Engineer: The binder covers a surface of helices, strands and loops on methylmalonyl-CoA epimerase from Chlorobiales.

The target sequence is: MFKRIDHVAIAVKSLDESLATFRQLIDAGVAKVTLEDVPAQKVKVAFLHIGDTKIEFLEPTAADSVVSKFLEKRGEGLHHIALETDEIYSEVSTVKSRGFEPLNEPRVGAEHRLVAFLHPKETNRVLVEIVGQDAGETKAH

The starting minibinder, 67 residues long, is: MTKEELAETLKRILNSEELAEKLKGPQPILAQLIFEAEEDDDITEETVISLLAQFGVTAEEFYRYVN

Predicted structure:
Amino acid sequence: MFKRIDHVAIAVKSLDESLATFRQLIDAGVAKVTLEDVPAQKVKVAFLHIGDTKIEFLEPTAADSVVSKFLEKRGEGLHHIALETDEIYSEVSTVKSRGFEPLNEPRVGAEHRLVAFLHPKETNRVLVEIVGQDAGETKAH
Amino acid sequence: MTKEELAETLKRILNSEELAEKLKGPQPILAQLIFEAEEDDDITEETVISLLAQFGVTAEEFYRYVN
């Protein structure tokens, strides 16, 4: 069962401008910002933390970034939504039986959590990420 | 290669245990690229190979996942 939205990711042209905009919207004293540079993928990432969830911003650092290709074709906006579950293997099996298409088997992704993606064709052309349990904690099934 | 074949190749690469270290596991930007390849004639085989090279995936490695 999905517990919450883990994060919402937005592709943007400028982290600085987008953060400035969202800080006007959200009380800066409540929201915490963390930054991450991913040079190999030519992306800078900012997280705007709100309670137990976060808004992720993706800025390409070069014209040949995959994120630059996204911006070129779709403009700024929603890149993906991540939904958190404690039991990713059963959740992926369940959504598959309901007619959704997993793009990958659960595998270690960001923050050492297992992740799987659903094809956007069944979710209004929005990429859905399923975020599961910590990969370092194996539990009996 | 067709758009369908290109998208299937990308899906195999996303699932590859051999390439997992180079890709740093499943990435939302690569998952999104699968959808873009299906939808957009401008996302060609050459474009995909060039993008994957940024992760250290060689053209030879890419072609190993083509049927």

How do they meet?

Analyst: The binder's third helix lies across target Val66, Phe70, Phe117 and Leu127, a nonpolar patch bordered by positively charged Lys73, Arg74 and Arg125. Its first and fourth helices add flanking contacts. All structures and binding outcomes here come from computation, with none measured experimentally. Each step modifies the incumbent, the best design so far.

Engineer: The first substitution is Glu38 to Ala, in the third helix, where the glutamate hydrogen-bonds to target His119. What happens?

Analyst: Predicted binding is weaker. Alanine makes no lasting contact, and binder Glu36 stops resting against target Arg74, although binder Gln27 gains a hydrogen bond to target Gln41. Either loss may contribute, so the His119 bond need not be essential.

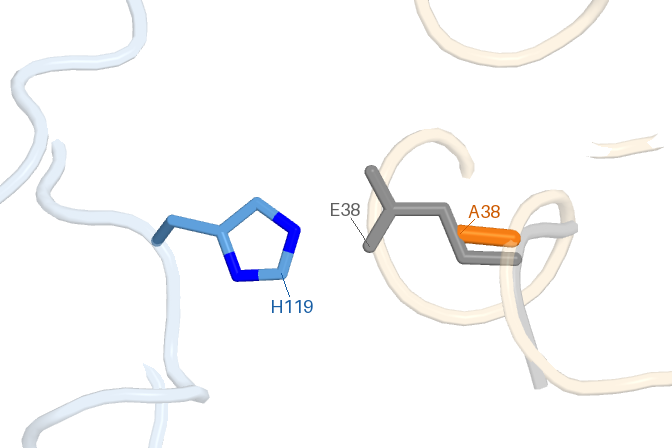
Glu38 to Ala near target His119, with the old side chain gray, the new one orange and target residues blue. In every panel, a dashed line is a polar contact in that particular model; the text follows the consensus of the predictions, so the two can differ.

Engineer: What about Leu14 to Lys with Gln54 to Glu? Leu14, in the first helix, touches target Leu103 and Asn104. Gln54, in the fourth, touches target Lys42 and hydrogen-bonds to the backbone of Asp64.

Analyst: The pair scores far below the incumbent. No reliable bound arrangement emerges, so new contacts cannot be described. Placing a charge against Leu103, or an acid beside Asp64, could be responsible.

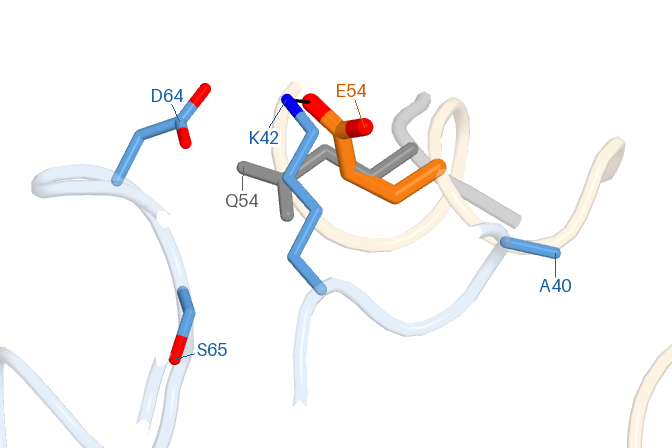
Gln54 to Glu, with target Ala40, Lys42, Asp64 and Ser65.

Engineer: Gln32, midway along the third helix, sits against target Phe70, His79 and Leu127. How does Gln32 to Asn fare?

Analyst: It is disfavored by the calculation. Asparagine forms hydrogen bonds with His79 and still touches Leu127, but no longer reaches Phe70. Reach seems to matter more here than added polar bonds.

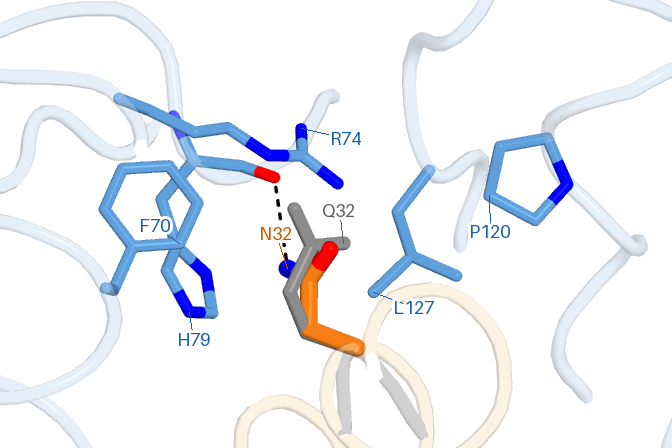
Gln32 to Asn, with target Phe70, His79 and Leu127.

Engineer: Next come Pro28 to Leu and Glu38 to Pro. Pro28, early in that helix, meets target His80 and Phe117, while Glu38 has its bond to His119.

Analyst: Predicted binding is much weaker. Leucine adds target His79, but Pro38 loses His119, and binder Gln32 leaves target Phe70 and Leu127. Proline lacks a backbone hydrogen-bond donor and may distort the late part of the helix, though the two effects are not separated.

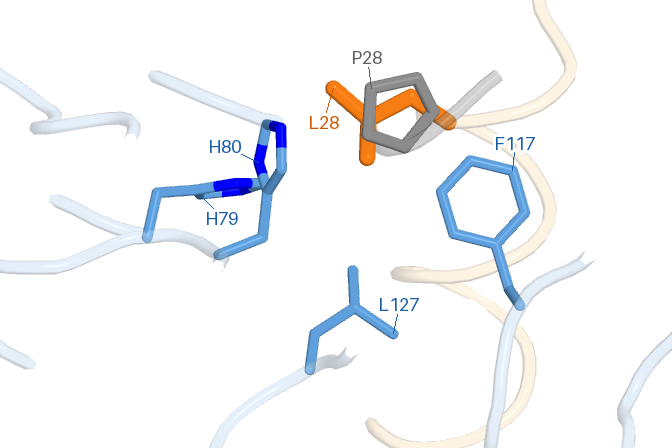
Pro28 to Leu, with target His79, His80, Phe117 and Leu127.

Engineer: And Glu39 to Gly? That glutamate, at the end of the third helix, forms a salt bridge with target Arg125.

Analyst: This is expected to be a weaker binder. Glycine holds no target contact. Losing the charge pair is the likely cost, and its flexibility may also loosen the helix.

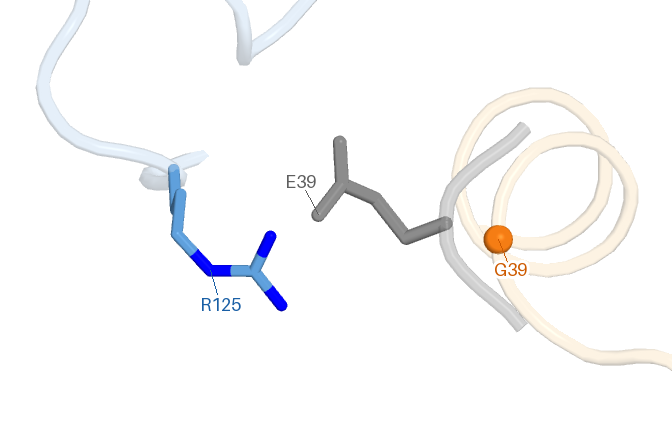
Glu39 to Gly, with target Arg125.

Engineer: At the start of that helix, take Pro26 to Val with Pro28 to Ser. Pro26 touches target Arg107, Val115 and Phe117, and Pro28 touches His80 and Phe117.

Analyst: The result is about level, so the starting design remains the incumbent. Val26 contacts target Gln41 instead, Ser28 keeps the old partners, and binder Gln27 picks up Val115. Neither proline appears indispensable.

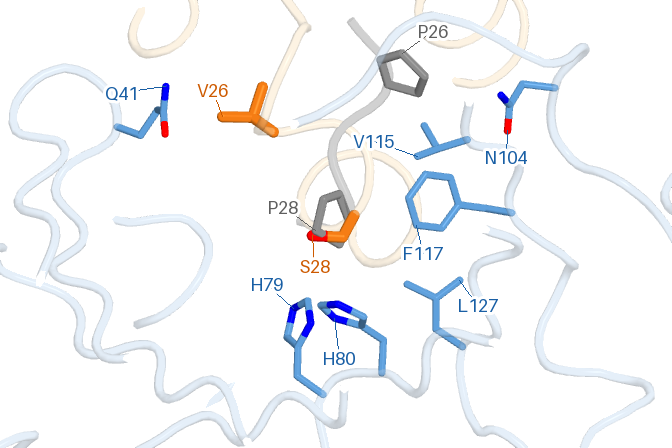
Pro26 to Val and Pro28 to Ser, with target Gln41, His80, Val115 and Phe117.

Engineer: How about Leu23 to Arg with Ala31 to Pro? Leu23, in the second helix, grazes target Gln41, and Ala31, in the third, lies against target Phe117 and Leu127.

Analyst: The calculation strongly disfavors them. Arg23 lands against target Arg107, bringing positive charges together. Pro31 keeps alanine's contacts but sits inside a helix. Repulsion, backbone strain or both could explain the drop.

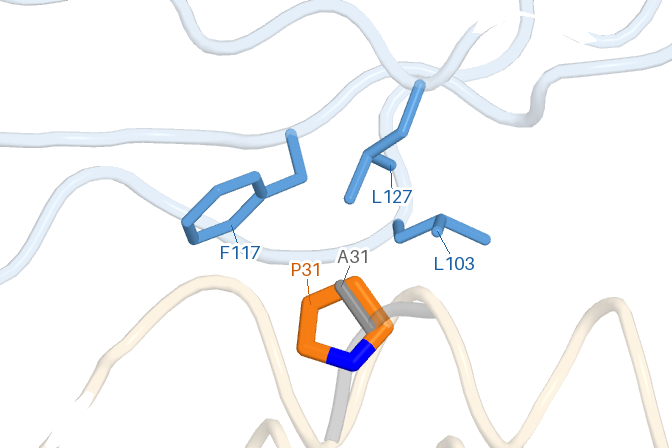
Ala31 to Pro, with target Leu103, Phe117 and Leu127.

Engineer: The next step pairs Phe35 to Tyr with Phe55 to Glu. Phe35, in the third helix, contacts target His119, Pro120 and Arg125, while Phe55, in the fourth, rests on target Gln41.

Analyst: It scores below the incumbent. Tyrosine adds contact with target Arg74 and a hydrogen bond to Arg125, but Glu55 only skims target Ala40 and Gln41. Lost packing there may outweigh the gain, although tyrosine could carry its own cost.

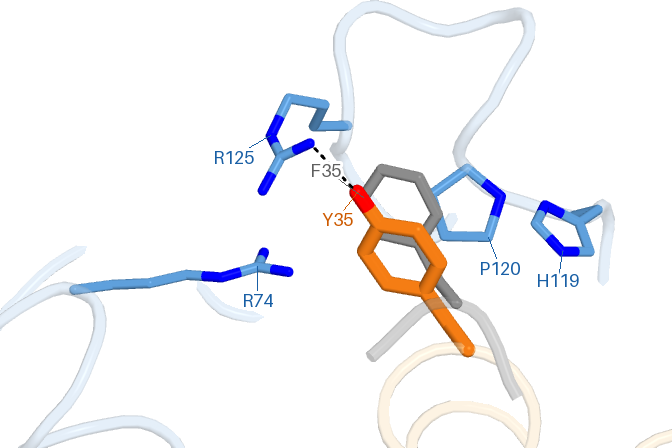
Phe35 to Tyr, with target Arg74, His119, Pro120 and Arg125.

Engineer: Glu36, in the third helix, lies against target Arg74 and forms a salt bridge with it. What does Glu36 to Met do?

Analyst: Predicted binding is stronger, and this becomes the incumbent. Methionine settles against target Lys69 and Phe70. Covering the aromatic ring and lysine's hydrocarbon stem apparently outweighs losing both that bridge and one between binder Asp40 and target Lys73.

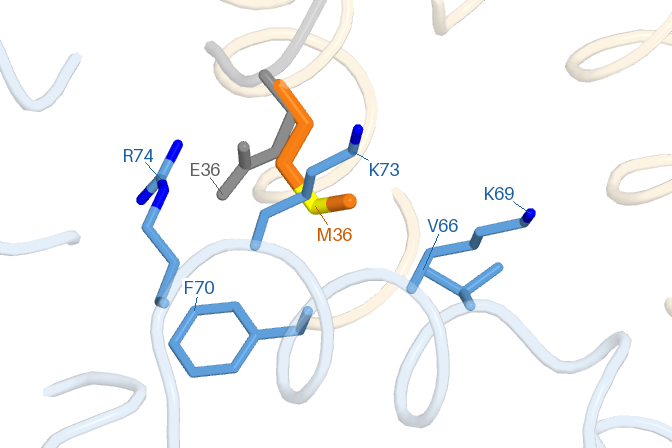
Glu36 to Met, with target Lys69, Phe70, Lys73 and Arg74.

Engineer: With Met36 carried forward, what about Ser50 to Asn? This fourth-helix serine has no persistent target contact.

Analyst: The prediction is essentially unchanged, and serine stays. Asparagine finds no partner either, which probably explains the indifference.

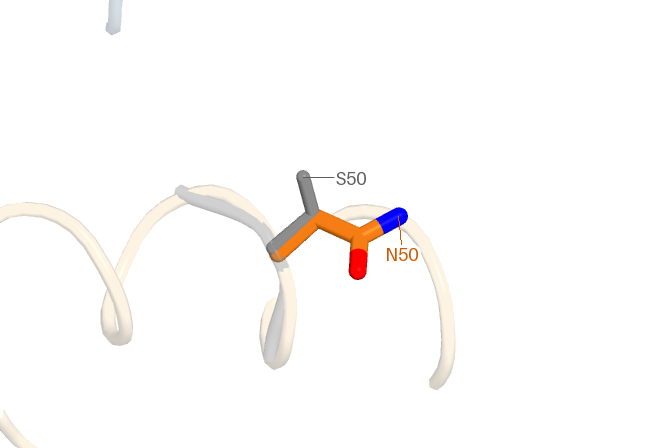
Ser50 to Asn, with no target residue near enough to be drawn.

Engineer: Now Glu38 to Gly with Asp40 to Asn. Glu38 still bonds to target His119, and Asp40, in the following loop, touches target Lys73.

Analyst: The pair scores about the same as the incumbent and is not kept. Gly38 loses His119, while Asn40 still touches Lys73. The His119 bond seems dispensable in this setting, despite the earlier alanine result.

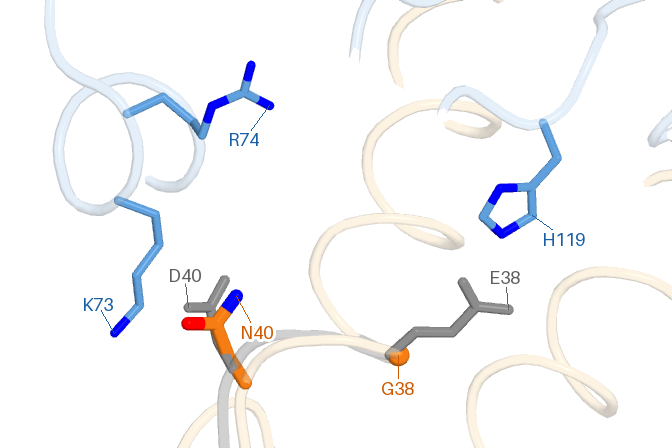
Glu38 to Gly and Asp40 to Asn, with target Lys73, Arg74 and His119.

Engineer: What of Pro26 to Ala with Tyr65 to His, in the fifth helix? In the current incumbent, neither old residue consistently touches the target.

Analyst: They are favored by the calculation, and both carry forward. Ala26 meets target Gln41, and binder Gln27 gains target Val115, while His65 makes no lasting contact. The start of the third helix may seat better, but neither substitution can be credited alone.

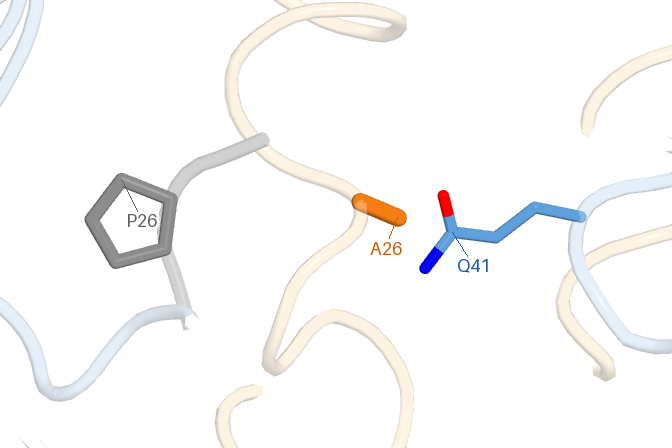
Pro26 to Ala near target Gln41, with the old binder laid onto the new pose.

Engineer: Next are Glu17 to Ser and Leu33 to Tyr. Glu17, in the second helix, brushes target Arg107, and Leu33, in the third, rests on target Val66.

Analyst: Predicted binding holds about steady, so the incumbent stands. Each new residue keeps its predecessor's partner. Contacts gained and lost elsewhere may cancel out.

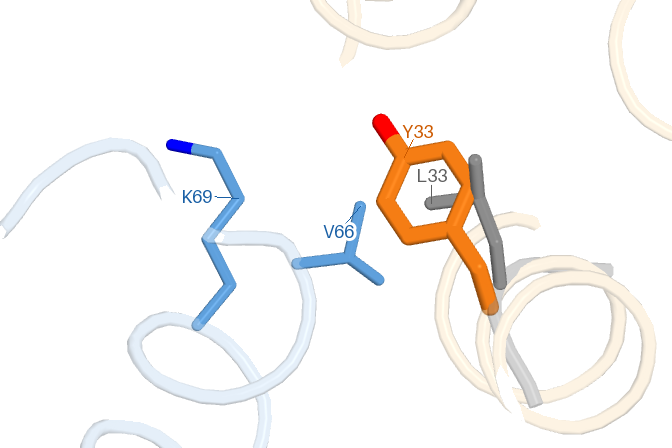
Leu33 to Tyr, with target Val66 and Lys69.

Engineer: And Leu33 to Phe with Glu39 to Arg? Leu33 has that Val66 contact, and Glu39 now forms salt bridges with target Arg74 and Arg125.

Analyst: This variant is expected to be a weaker binder. Phe33 retains Val66, but Arg39 puts a positive charge near both arginines. Repulsion is the likelier cause, since removing this acid is also disfavored with glycine, and an aromatic ring at 33 appears tolerable.

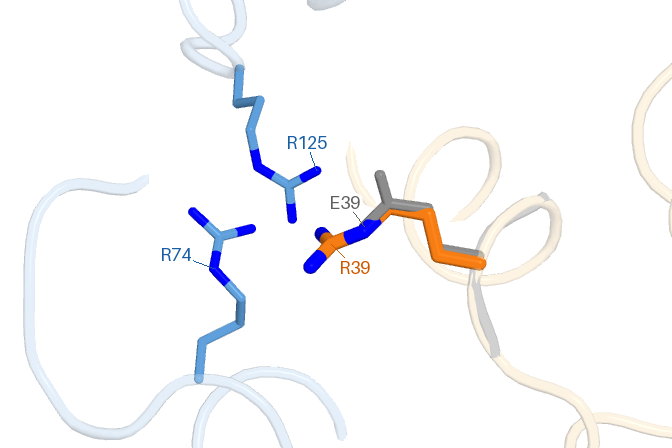
Glu39 to Arg, with target Arg74 and Arg125.

Engineer: Consider Ile29 to Leu with Gln32 to Met, both in the third helix. Ile29 touches target Gln41, Val66 and Val67. Gln32 touches target Phe70, His79 and Leu127, and now hydrogen-bonds to the His79 backbone.

Analyst: The pair scores above the incumbent and replaces it. Leu29 keeps the valines but leaves Gln41, and Met32 keeps glutamine's neighbors without the hydrogen bond. Binder Lys24 also gains a hydrogen bond to target His112. A long nonpolar side chain plausibly suits the largely hydrophobic site around 32, though leucine may contribute too.

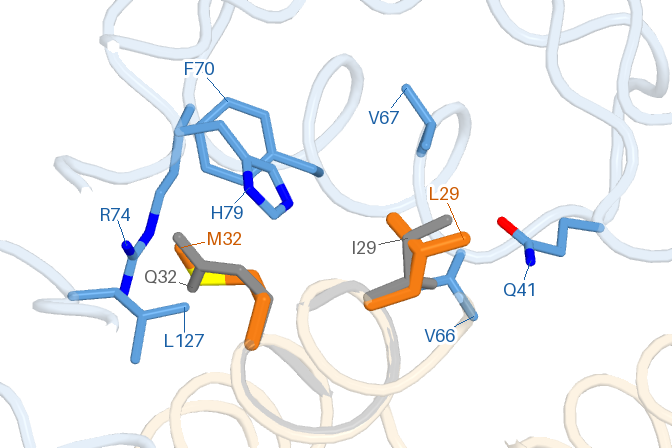
Ile29 to Leu and Gln32 to Met, with target Val66, Val67, Phe70, His79 and Leu127.

Engineer: How does Ser50 to Asn fare alongside Gln54 to Asn? Ser50 now just reaches target Asp64, while Gln54 bonds to that residue's backbone and touches target Lys42 and Ser65.

Analyst: The calculation shows no real preference, and neither is adopted. Asn50 has no stable contact. Asn54 loses Ser65 but keeps the backbone bond and adds a hydrogen bond to Lys42, so either amide seems to serve.

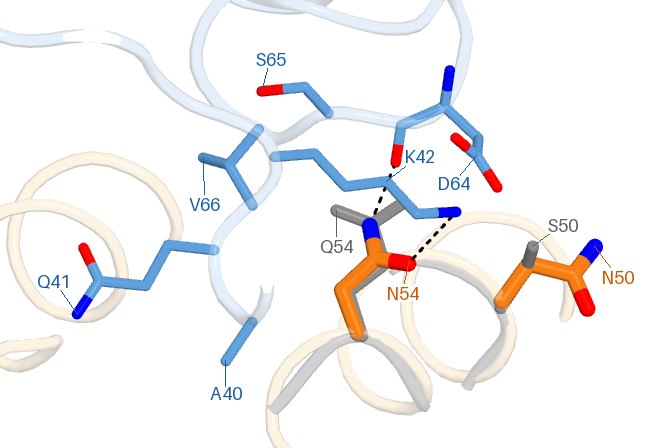
Ser50 to Asn and Gln54 to Asn, with target Lys42, Asp64 and Ser65.

Engineer: Binder Phe55 now lies against target Gln41 and Val66. What about Phe55 to His?

Analyst: It roughly ties with the incumbent, which stays. Histidine keeps Gln41 and loses Val66, while binder Gln54 gains a hydrogen bond to target Asp64. A more polar ring may suffice as long as it still covers Gln41.

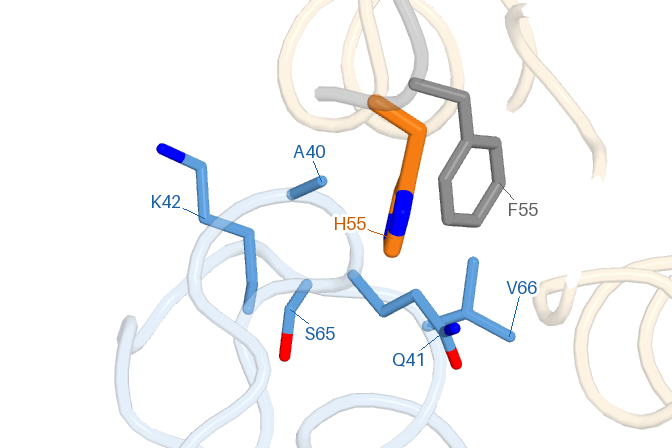
Phe55 to His, with target Ala40, Gln41 and Val66.

Engineer: Then Lys24 to Glu with Leu33 to Gln? Lys24, in the loop before the third helix, touches target Val108 and Gly109 and bonds to His112. Leu33 still rests on target Val66.

Analyst: Predicted binding is weaker. Glu24 keeps Val108 and Gly109 but loses the hydrogen bond. Gln33 still meets Val66, yet binder Leu29, Leu51 and Phe55 each lose a contact in that region. The missing bond or the added polarity beside Val66 could be the cause.

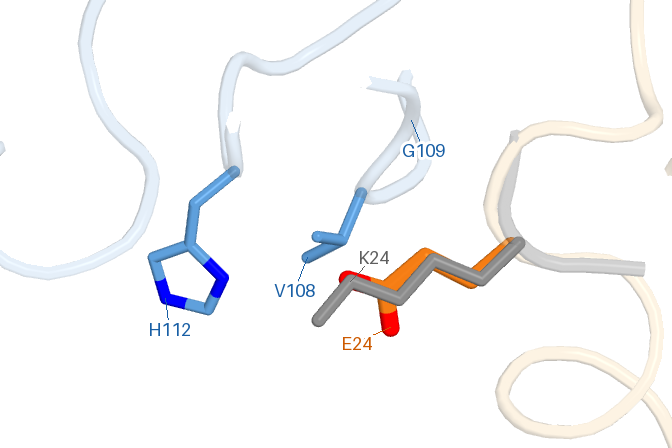
Lys24 to Glu, with target Val108, Gly109 and His112.

Engineer: Which design comes out best overall?

Analyst: The one carrying Pro26 to Ala, Ile29 to Leu, Gln32 to Met, Glu36 to Met and Tyr65 to His. It scores far above the starting design, and its interface is predicted with confidence.

Its sequence is: MTKEELAETLKRILNSEELAEKLKGAQPLLAMLIFMAEEDDDITEETVISLLAQFGVTAEEFYRHVN

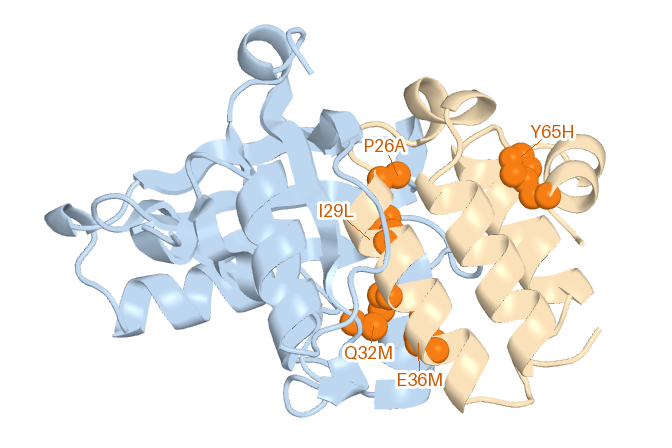
The whole final complex, with the target pale blue, the binder pale orange and side chains that differ from the start as orange spheres.

Engineer: So what does this target want from a binder?

Analyst: The predictions favor an unbroken helix with a nonpolar face. Binder Leu29 and Leu33 cover the region of target Val66, Pro28 and Ala31 sit against target Phe117, and Phe35 covers target His119 and Pro120. The best design has long, flexible, nonpolar side chains at 32 and 36, both reaching target Phe70, with the clearest evidence for Met36.

Around that face, they favor an acid at binder position 39, opposite target Arg74 and Arg125. The modelled interface also draws on binder Asp40 and Asp42 pairing with target Lys73, binder Lys11 with target Glu101, and binder Leu14 resting on target Leu103. Binder Asn15 and Lys24 add hydrogen bonds. Position 54 accepts either amide, 55 accepts phenylalanine or histidine, and 50 seems to matter little.

The calculation disfavors shortening residue 32 and removing the acid at 39. Paired substitutions also suggest avoiding proline beyond the first turn of the third helix, positive charges beside the target's arginines, and charged or polar replacements for Leu14 and Leu33.